Side-chain swaps in a helical minibinder against an EAL domain protein

The starting design was a 72-residue minibinder with two helices joined by a flexible loop, set against a mostly helical face of an EAL domain-containing protein from Enterobacteriaceae. All structures and binding outcomes described here came from computation, not from measurement.

Target sequence: RSGTSKLFTAAMREEEVNNLRLHQALCDDLHSEGFHLVLQPIVSFESQRPCKEGECLIRWQSNVLGFVPPDKFIALAEHTGMIVPLGKWIIETACRELAAFITRGAARDFKLHVNISAIQLQQPDFAQHLLESIHANDLMNSNICLEITESVLLHDTWRIVEILAYLRRLGVCIAIDDFGSGYSSLSYLHSLPFDCLKIDRRLICQFADDDKAESMIASLIVLAQGFKVPVVAEGIEDEAIKNQLRDLGCQKAQGYLFGHPAPFADFPFQASALTTCDNL

Starting binder sequence: SDRDERMDRLFRKKNKIVKKIKKVLREKRRSGGSGGSEKLDRKLKRLKKKLRRLAIENFELMDEWEEELRNQ

In silico complex, binder last:
Amino acid sequence: RSGTSKLFTAAMREEEVNNLRLHQALCDDLHSEGFHLVLQPIVSFESQRPCKEGECLIRWQSNVLGFVPPDKFIALAEHTGMIVPLGKWIIETACRELAAFITRGAARDFKLHVNISAIQLQQPDFAQHLLESIHANDLMNSNICLEITESVLLHDTWRIVEILAYLRRLGVCIAIDDFGSGYSSLSYLHSLPFDCLKIDRRLICQFADDDKAESMIASLIVLAQGFKVPVVAEGIEDEAIKNQLRDLGCQKAQGYLFGHPAPFADFPFQASALTTCDNL
Amino acid sequence: SDRDERMDRLFRKKNKIVKKIKKVLREKRRSGGSGGSEKLDRKLKRLKKKLRRLAIENFELMDEWEEELRNQ
Repeated sequence: RSGTSKLFTAAMREEEVNNLRLHQALCDDLHSEGFHLVLQPIVSFESQRPCKEGECLIRWQSNVLGFVPPDKFIALAEHTGMIVPLGKWIIETACRELAAFITRGAARDFKLHVNISAIQLQQPDFAQHLLESIHANDLMNSNICLEITESVLLHDTWRIVEILAYLRRLGVCIAIDDFGSGYSSLSYLHSLPFDCLKIDRRLICQFADDDKAESMIASLIVLAQGFKVPVVAEGIEDEAIKNQLRDLGCQKAQGYLFGHPAPFADFPFQASALTTCDNL
Repeated sequence: SDRDERMDRLFRKKNKIVKKIKKVLREKRRSGGSGGSEKLDRKLKRLKKKLRRLAIENFELMDEWEEELRNQ
């Protein structure tokens, strides 16, 4: 019964209390106005035009806890199953925000990326709810791109492939997110229809300093070229890295070099020379 | 250890090709832009094809190891 044993027990109890508080706050705020969506531009390296693509990101300003980072509350939502109702809110709100964004002058063919977890894809009504949300806001199916991680293919592969193939046949775009960050399976990649590969920020930030990261990124870019799909490089903060990736054949990027996540209302929407993604 | 050695060999092969690609890209910039030399374009295409094959081999090796781990 040393002081070390008491400290370990107290630390475990404090962590438990914090998790319970986070879970309660999440449940309470799901039906309040603690959540909102922001938009981060995805720019094409053929950047003569206004930005036509962006990633939808959830933000939680908890009434009790203040700002809660997404990686913290999304993991909890997945663990507790709350990602299902939260995911429905995200989809509904994203479609509404995009419709308003287009009405204010954004491109009619603007493509909005929405992150989708494996748990959401496994819901029997996922495809129906998504398509109804798109239709209710007079959007095209091609206005929505589902970002899924490659790890989602470890769960009920046949059902997930069928749902994604169905949605893609109807015009919804599919992006594989966090490609190369851990688990990678060529057979899964071959079996899944997708329209885009995204290279994770953590791999990109190692590009200049790690020969293994450089080799992996170059390999992913040429692999994507074989599939005839574009690559989006995440976390670009440096012009030199942008230029090197462009030279290797990367077509698109996002990161602070091109703009921070911002509310849809604050996001420049003009197609003219007055505003471009390069000026955000 | 055998897996590590095969992965290291693949890394070295891929890294060598990436360095050759970067050299060709530098040569293309010095020659005044895209489309300046069909010879450099053909070399770049060949090197990218080689890198793609090595990348596929690397992913297949990782698939084999993941299968083995799941079956243990």

On the binder's first helix, Phe11 lay against target Asp211, Lys212 and Ser215, and Val18 against Glu214 and Ala218. Binder Lys22 formed a salt bridge with target Glu214, while Leu25 and Arg29 met target Asp247. The second helix covered greasier ground, placing Lys48, Leu51, Arg52, Ala55, Ile56 and Phe59 along target Val222, Ser219, Leu223, Leu186 and their neighbours. Binder Asp63 hydrogen-bonded to target Ser185 and the backbone of Leu186. Each mutant was built on, and compared with, the best design so far, called the reference.

The mutant F11Y/K14H/F59Y was predicted to bind far worse than the starting design. Binder Phe11 had covered the target's Asp211 region, Lys14 had grazed Ser215 and Ser219, and Phe59 had rested on Ser184, Leu220 and Leu223. The mutant could not be placed with confidence, so its contacts were unknown. A tyrosine hydroxyl may be costly to bury beside leucines, but no single swap could be blamed.

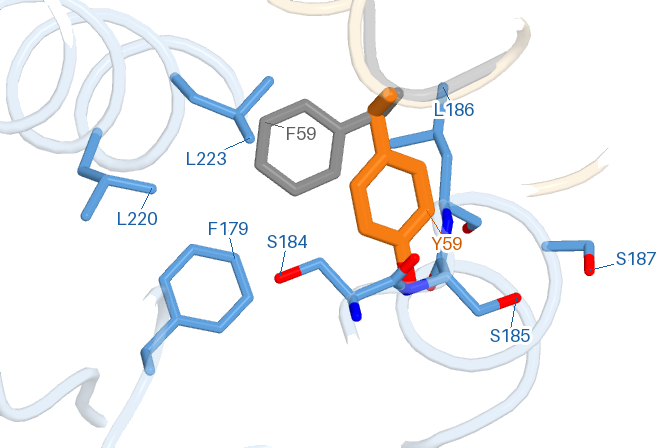
F59Y laid onto the earlier design's pose near target Ser184, Leu186, Leu220 and Leu223, with the old side chain gray, the new one orange and target residues blue. The close-ups each come from a single predicted structure, whose polar contacts are dashed; only those that persist from model to model count as bonds in the text.

K48Q, on the second helix, was predicted to boost binding greatly. Glutamine lay against target Val222 just as lysine had. Elsewhere, binder Lys14 gained a hydrogen bond to target Ser219 and Lys22 settled against Asp247 and Leu248, while Leu51 lost touch with Ser219. A neutral amide may be easier to hold beside a valine than a charge is, though the unchanged local contact did not explain so large a gain. This mutant became the reference.

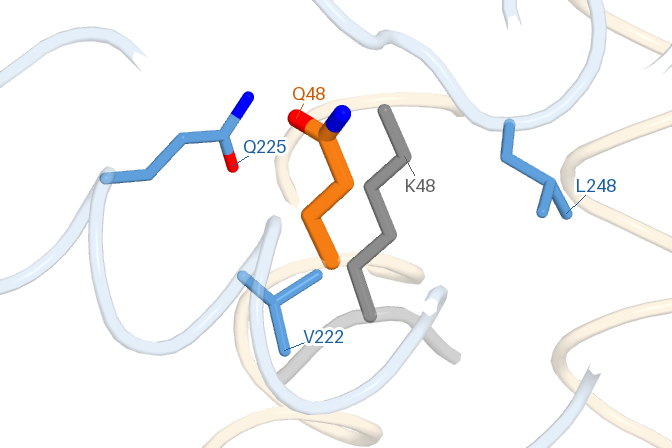
K48Q beside target Val222, Gln225 and Leu248.

K14L/V18Y/K22Y scored far below the new reference and had no reliable binding pose. Leucine could not make binder Lys14's hydrogen bond to target Ser219, and tyrosine could not reproduce Lys22's salt bridge with Glu214. At position 18, a large ring replaced a valine that had fitted against target Glu214 and Ala218. Lost polar contacts and crowding were both plausible causes.

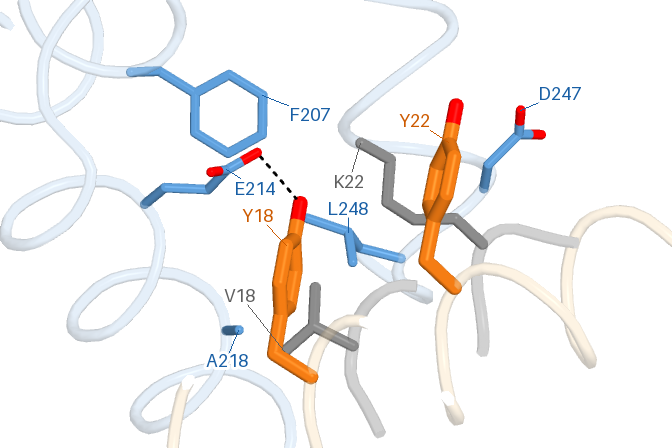
V18Y and K22Y with target Phe207, Glu214, Ala218, Asp247 and Leu248.

With I21T, predicted binding was greatly diminished. Binder Ile21, on the first helix, had only brushed target Asp247, and threonine did the same, so the contacts offered no explanation. Threonine is smaller, more polar and less favorable in a helix, and it may have weakened the binder's own structure.

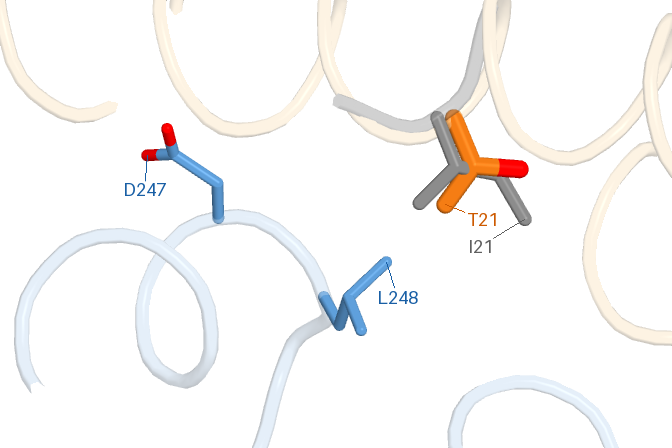
I21T near target Asp247 and Leu248.

R26H was also predicted to bind far worse. In the reference, binder Arg26 leaned on target Asp247 and formed a salt bridge with it, whereas histidine made no lasting contact with the target. Being shorter and mostly uncharged at neutral pH, it probably lacked both the reach and the charge for this aspartate.

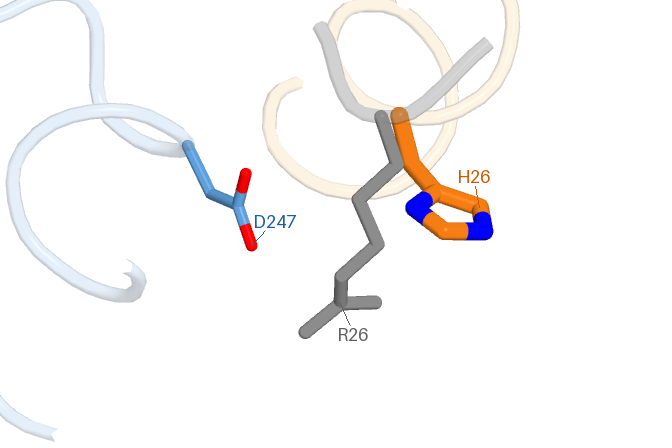
R26H and target Asp247.

The mutant K22F scored below the reference. Phenylalanine packed against target Phe207, Glu214 and Leu248, but could not keep the lysine's salt bridge with Glu214. Binder Arg26 also lost its hold on target Asp247, and Lys14 its hydrogen bond to Ser219. Binder Leu51 regained contact with Ser219 and Asp63 its bond to the Leu186 backbone, but these gains and the aromatic packing apparently did not repay the lost charge pairs.

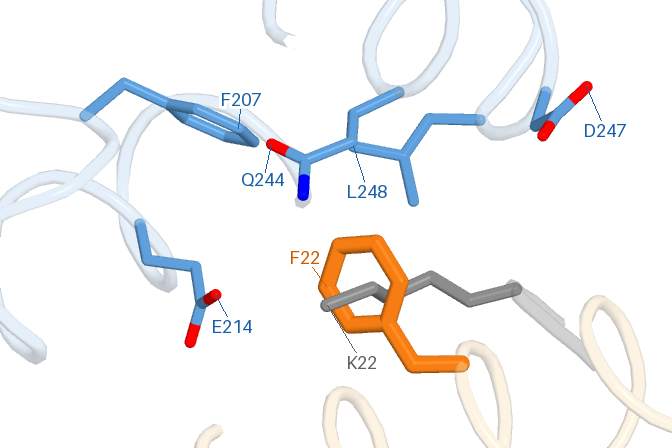
K22F among target Phe207, Glu214, Gln244, Asp247 and Leu248.

I56D was predicted to diminish binding sharply. Binder Ile56 had nestled against target Leu186 and Leu223, and with aspartate there, no dependable pose emerged. A carboxylate pressed against leucines must shed water without gaining a polar partner, which was the likely penalty.

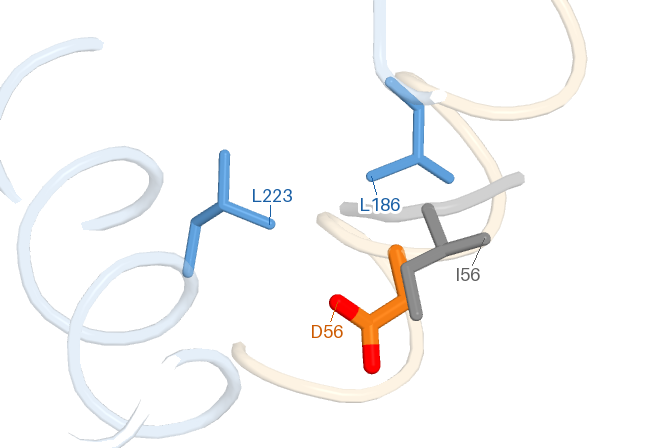
I56D facing target Leu186 and Leu223.

F59W was predicted to bind worse. In the reference, binder Phe59 touched target Ser184, Leu186, Met216, Leu220 and Leu223. Tryptophan kept Leu186 and Leu223, reached Phe179 and Ser185, and hydrogen-bonded to the backbone of Ser184, but it gave up Met216 and Leu220. The larger ring seemed to sit toward the target's loop, trading hydrophobic packing for a less useful polar contact.

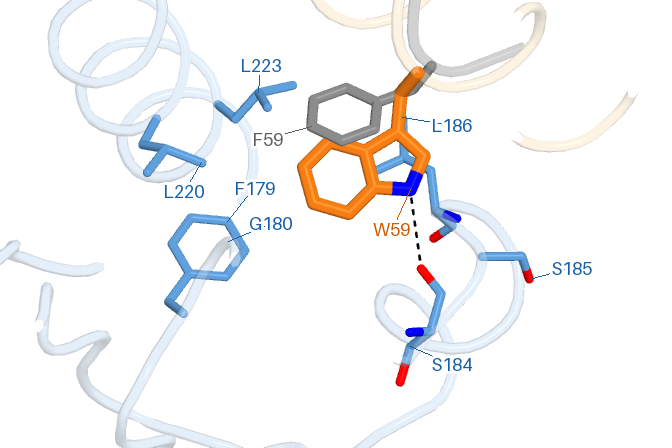
F59W with target Phe179, Ser184, Ser185, Leu186, Leu220 and Leu223.

K22R/R29N/A55V scored far below the reference, and its position on the target was uncertain. Arginine kept the charge with which binder Lys22 had engaged target Glu214, but changed its shape. Asparagine removed Arg29's salt bridge with target Asp247, along with an awkward approach to the like-charged Arg246. Valine added bulk where binder Ala55 had fitted against target Ser219 and Leu223. Any of the three might have been responsible.

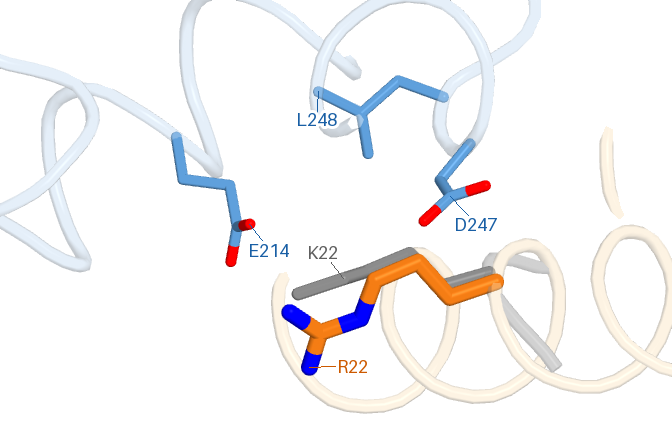
K22R laid onto the earlier design's pose, near target Glu214, Asp247 and Leu248.

L25S/S34G/D41A was predicted to bind better. Binder Leu25 had packed against target Asp247 and Leu248; serine let go of Leu248, stayed against Asp247 and made a hydrogen bond to its backbone. Position 34 in the binder's loop and position 41 in its second helix had no steady target contact before or after. The new bond was the most visible explanation, although the other swaps could have helped through the binder's fold. All three were carried into the new reference.

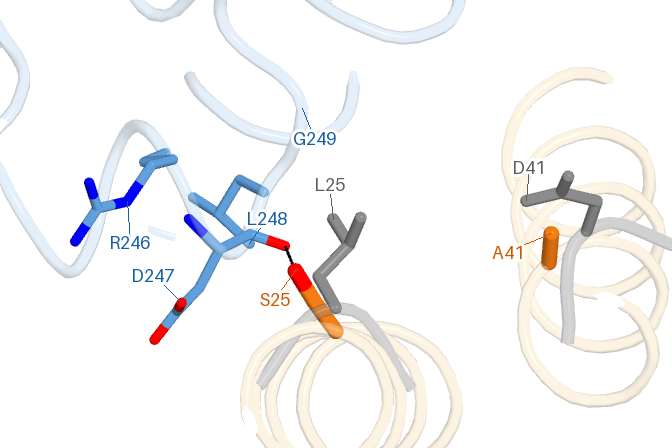
L25S and D41A, with target Arg246, Asp247, Leu248 and Gly249.

R26L scored below that reference. Leucine only skimmed target Asp247, where arginine had made a salt bridge, and binder Lys22 also slipped away from that aspartate. Together with the histidine result, this suggested that position 26 needed a long, positively charged side chain.

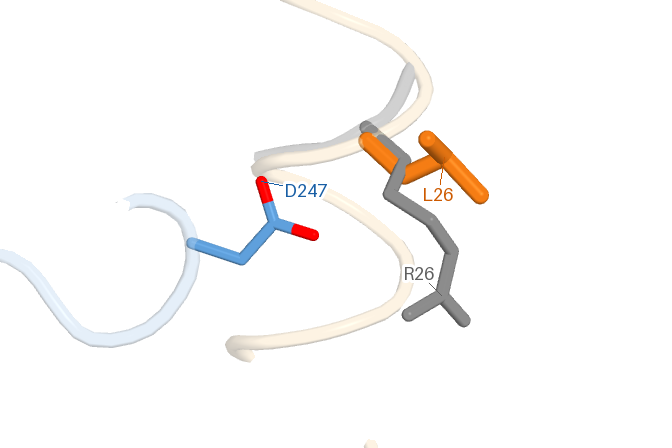
R26L and target Asp247.

D8E/V24T/E67R left predicted binding about the same. None of these binder positions held a steady contact with the target in either form, which probably explained why even a charge reversal was tolerated. The swaps were not kept.

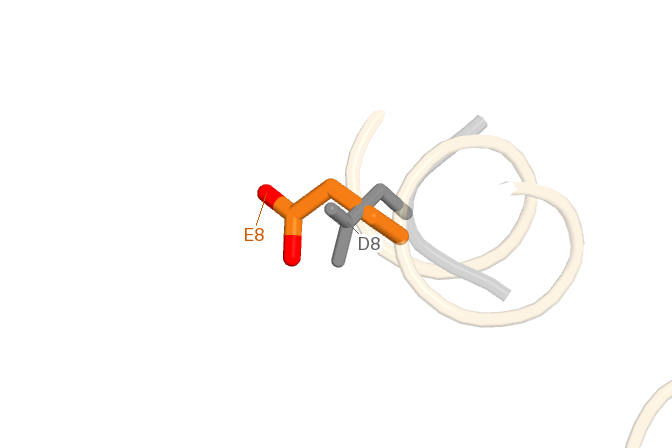
D8E, with no target residue close enough to be drawn.

N15K/V18I/N58S was predicted to boost binding. Binder Asn15 had hardly reached target Asp211, whereas lysine formed a salt bridge with it. Isoleucine at 18 kept valine's contacts with target Glu214 and Ala218 and extended to Ser215. Position 58 stayed off the interface, and binder Lys14 lost its hydrogen bond to target Ser219. The added charge pair and slightly fuller packing may both have contributed, but neither was tested alone. This mutant became the reference.

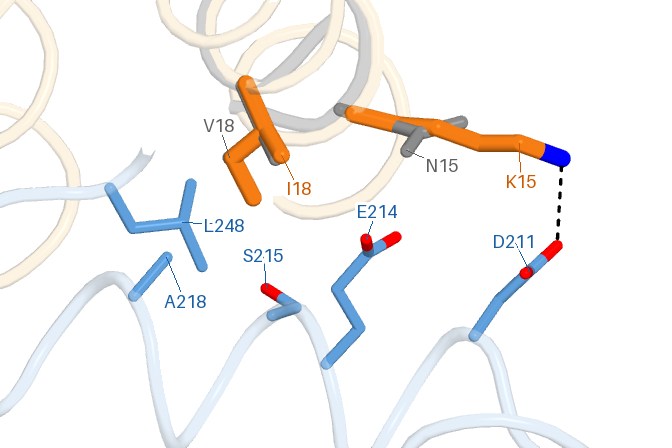
V18I and N15K with target Asp211, Glu214, Ser215, Ala218 and Leu248.

The mutant L51Y/F59L/D63N was predicted to bind far worse. Tyrosine kept binder Leu51's packing on target Ala218 and Val222 and added hydrogen bonds to Ser215 and Ser219, and binder Lys15 drew closer against Asp211. However, leucine at 59 touched only target Leu186, abandoning Met216 and Leu223, and asparagine at 63 lost the aspartate's faint contact with the target loop. The thinner hydrophobic packing was a plausible cause, though not an isolated one. New hydrogen bonds had not guaranteed a better prediction.

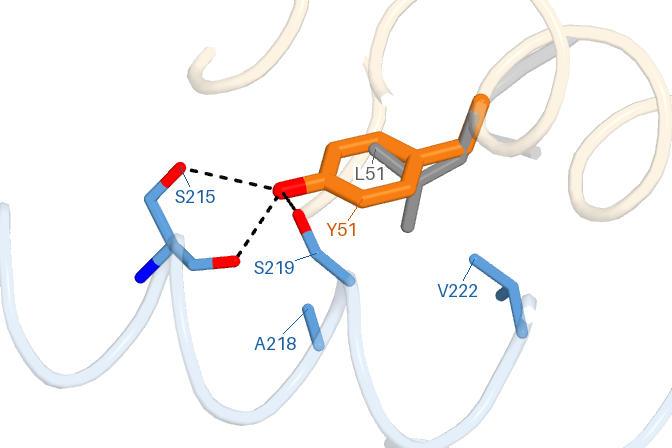
L51Y beside target Ser215, Ala218, Ser219 and Val222.

R30A/K49D/R70E scored level with the reference and was not adopted. These swaps made the binder considerably less positive, but none of the old or new side chains steadily touched the target. The placement of charge appeared to matter more than its total.

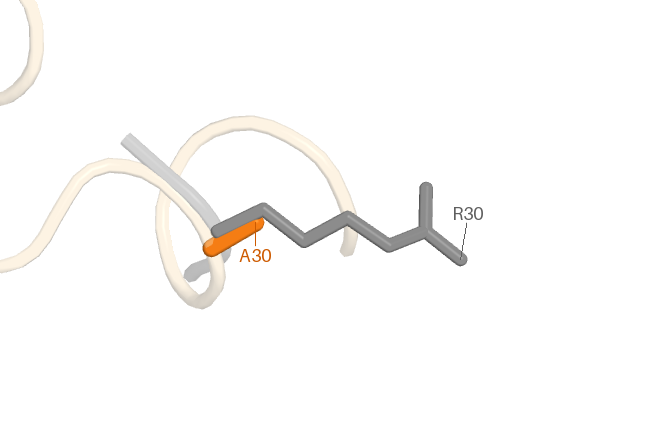
R30A, with no target residue near enough to be shown.

For I17V/K49D/E64A, predicted binding was essentially unchanged. All three binder positions lacked steady target contacts before and after. Binder Phe59 lost its contact with target Leu186, without evident cost, and the reference stayed in place.

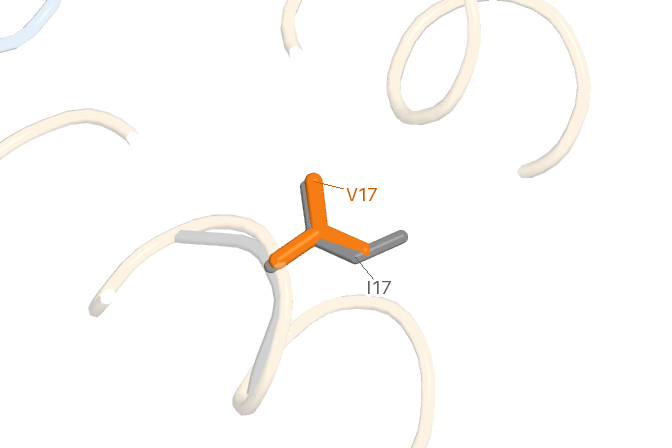
I17V, with no target residue within drawing range.

The best design overall therefore carried N15K/V18I/L25S/S34G/D41A/K48Q/N58S. It was predicted to bind far better than the starting design, and its interface was modelled with confidence.

Final binder sequence: SDRDERMDRLFRKKKKIIKKIKKVSREKRRSGGGGGSEKLARKLKRLQKKLRRLAIESFELMDEWEEELRNQ

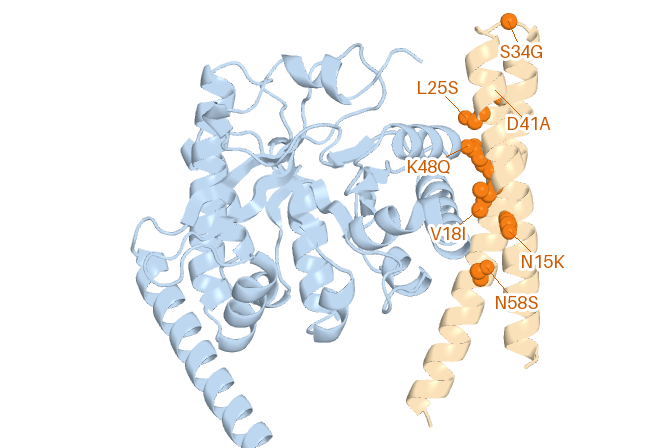
The whole final complex, with the target pale blue, the binder pale orange and the side chains that differ from the start shown as orange spheres.

Along the binder's first helix, the predictions favored positive side chains placed opposite the target's acidic ones: Lys15 at Asp211, Lys22 at Glu214, and Arg26 and Arg29 at Asp247. Between them, the best design used binder Phe11 over target Asp211, Lys212 and Ser215, a medium aliphatic residue at 18 against Ala218, Ile21 against Leu248, and a small hydrogen-bonding serine at 25 for the backbone of Asp247. The choices at 15, 18 and 25 were supported only as parts of combined swaps.

Along the second helix, the predictions favored close hydrophobic packing. Neutral Gln48 lay beside target Val222 together with Leu51 and Arg52, small Ala55 faced Ser219, Ile56 covered Leu186 and Leu223, and Phe59 sat against Leu186, Met216 and Leu223. They argued against putting a charge at binder position 56, enlarging the ring at 59, exchanging Ile21 for threonine, or giving up the positive charges at 22 and 26. Every mutant that replaced Phe59 scored lower, whereas those confined to positions off the interface made little predicted difference.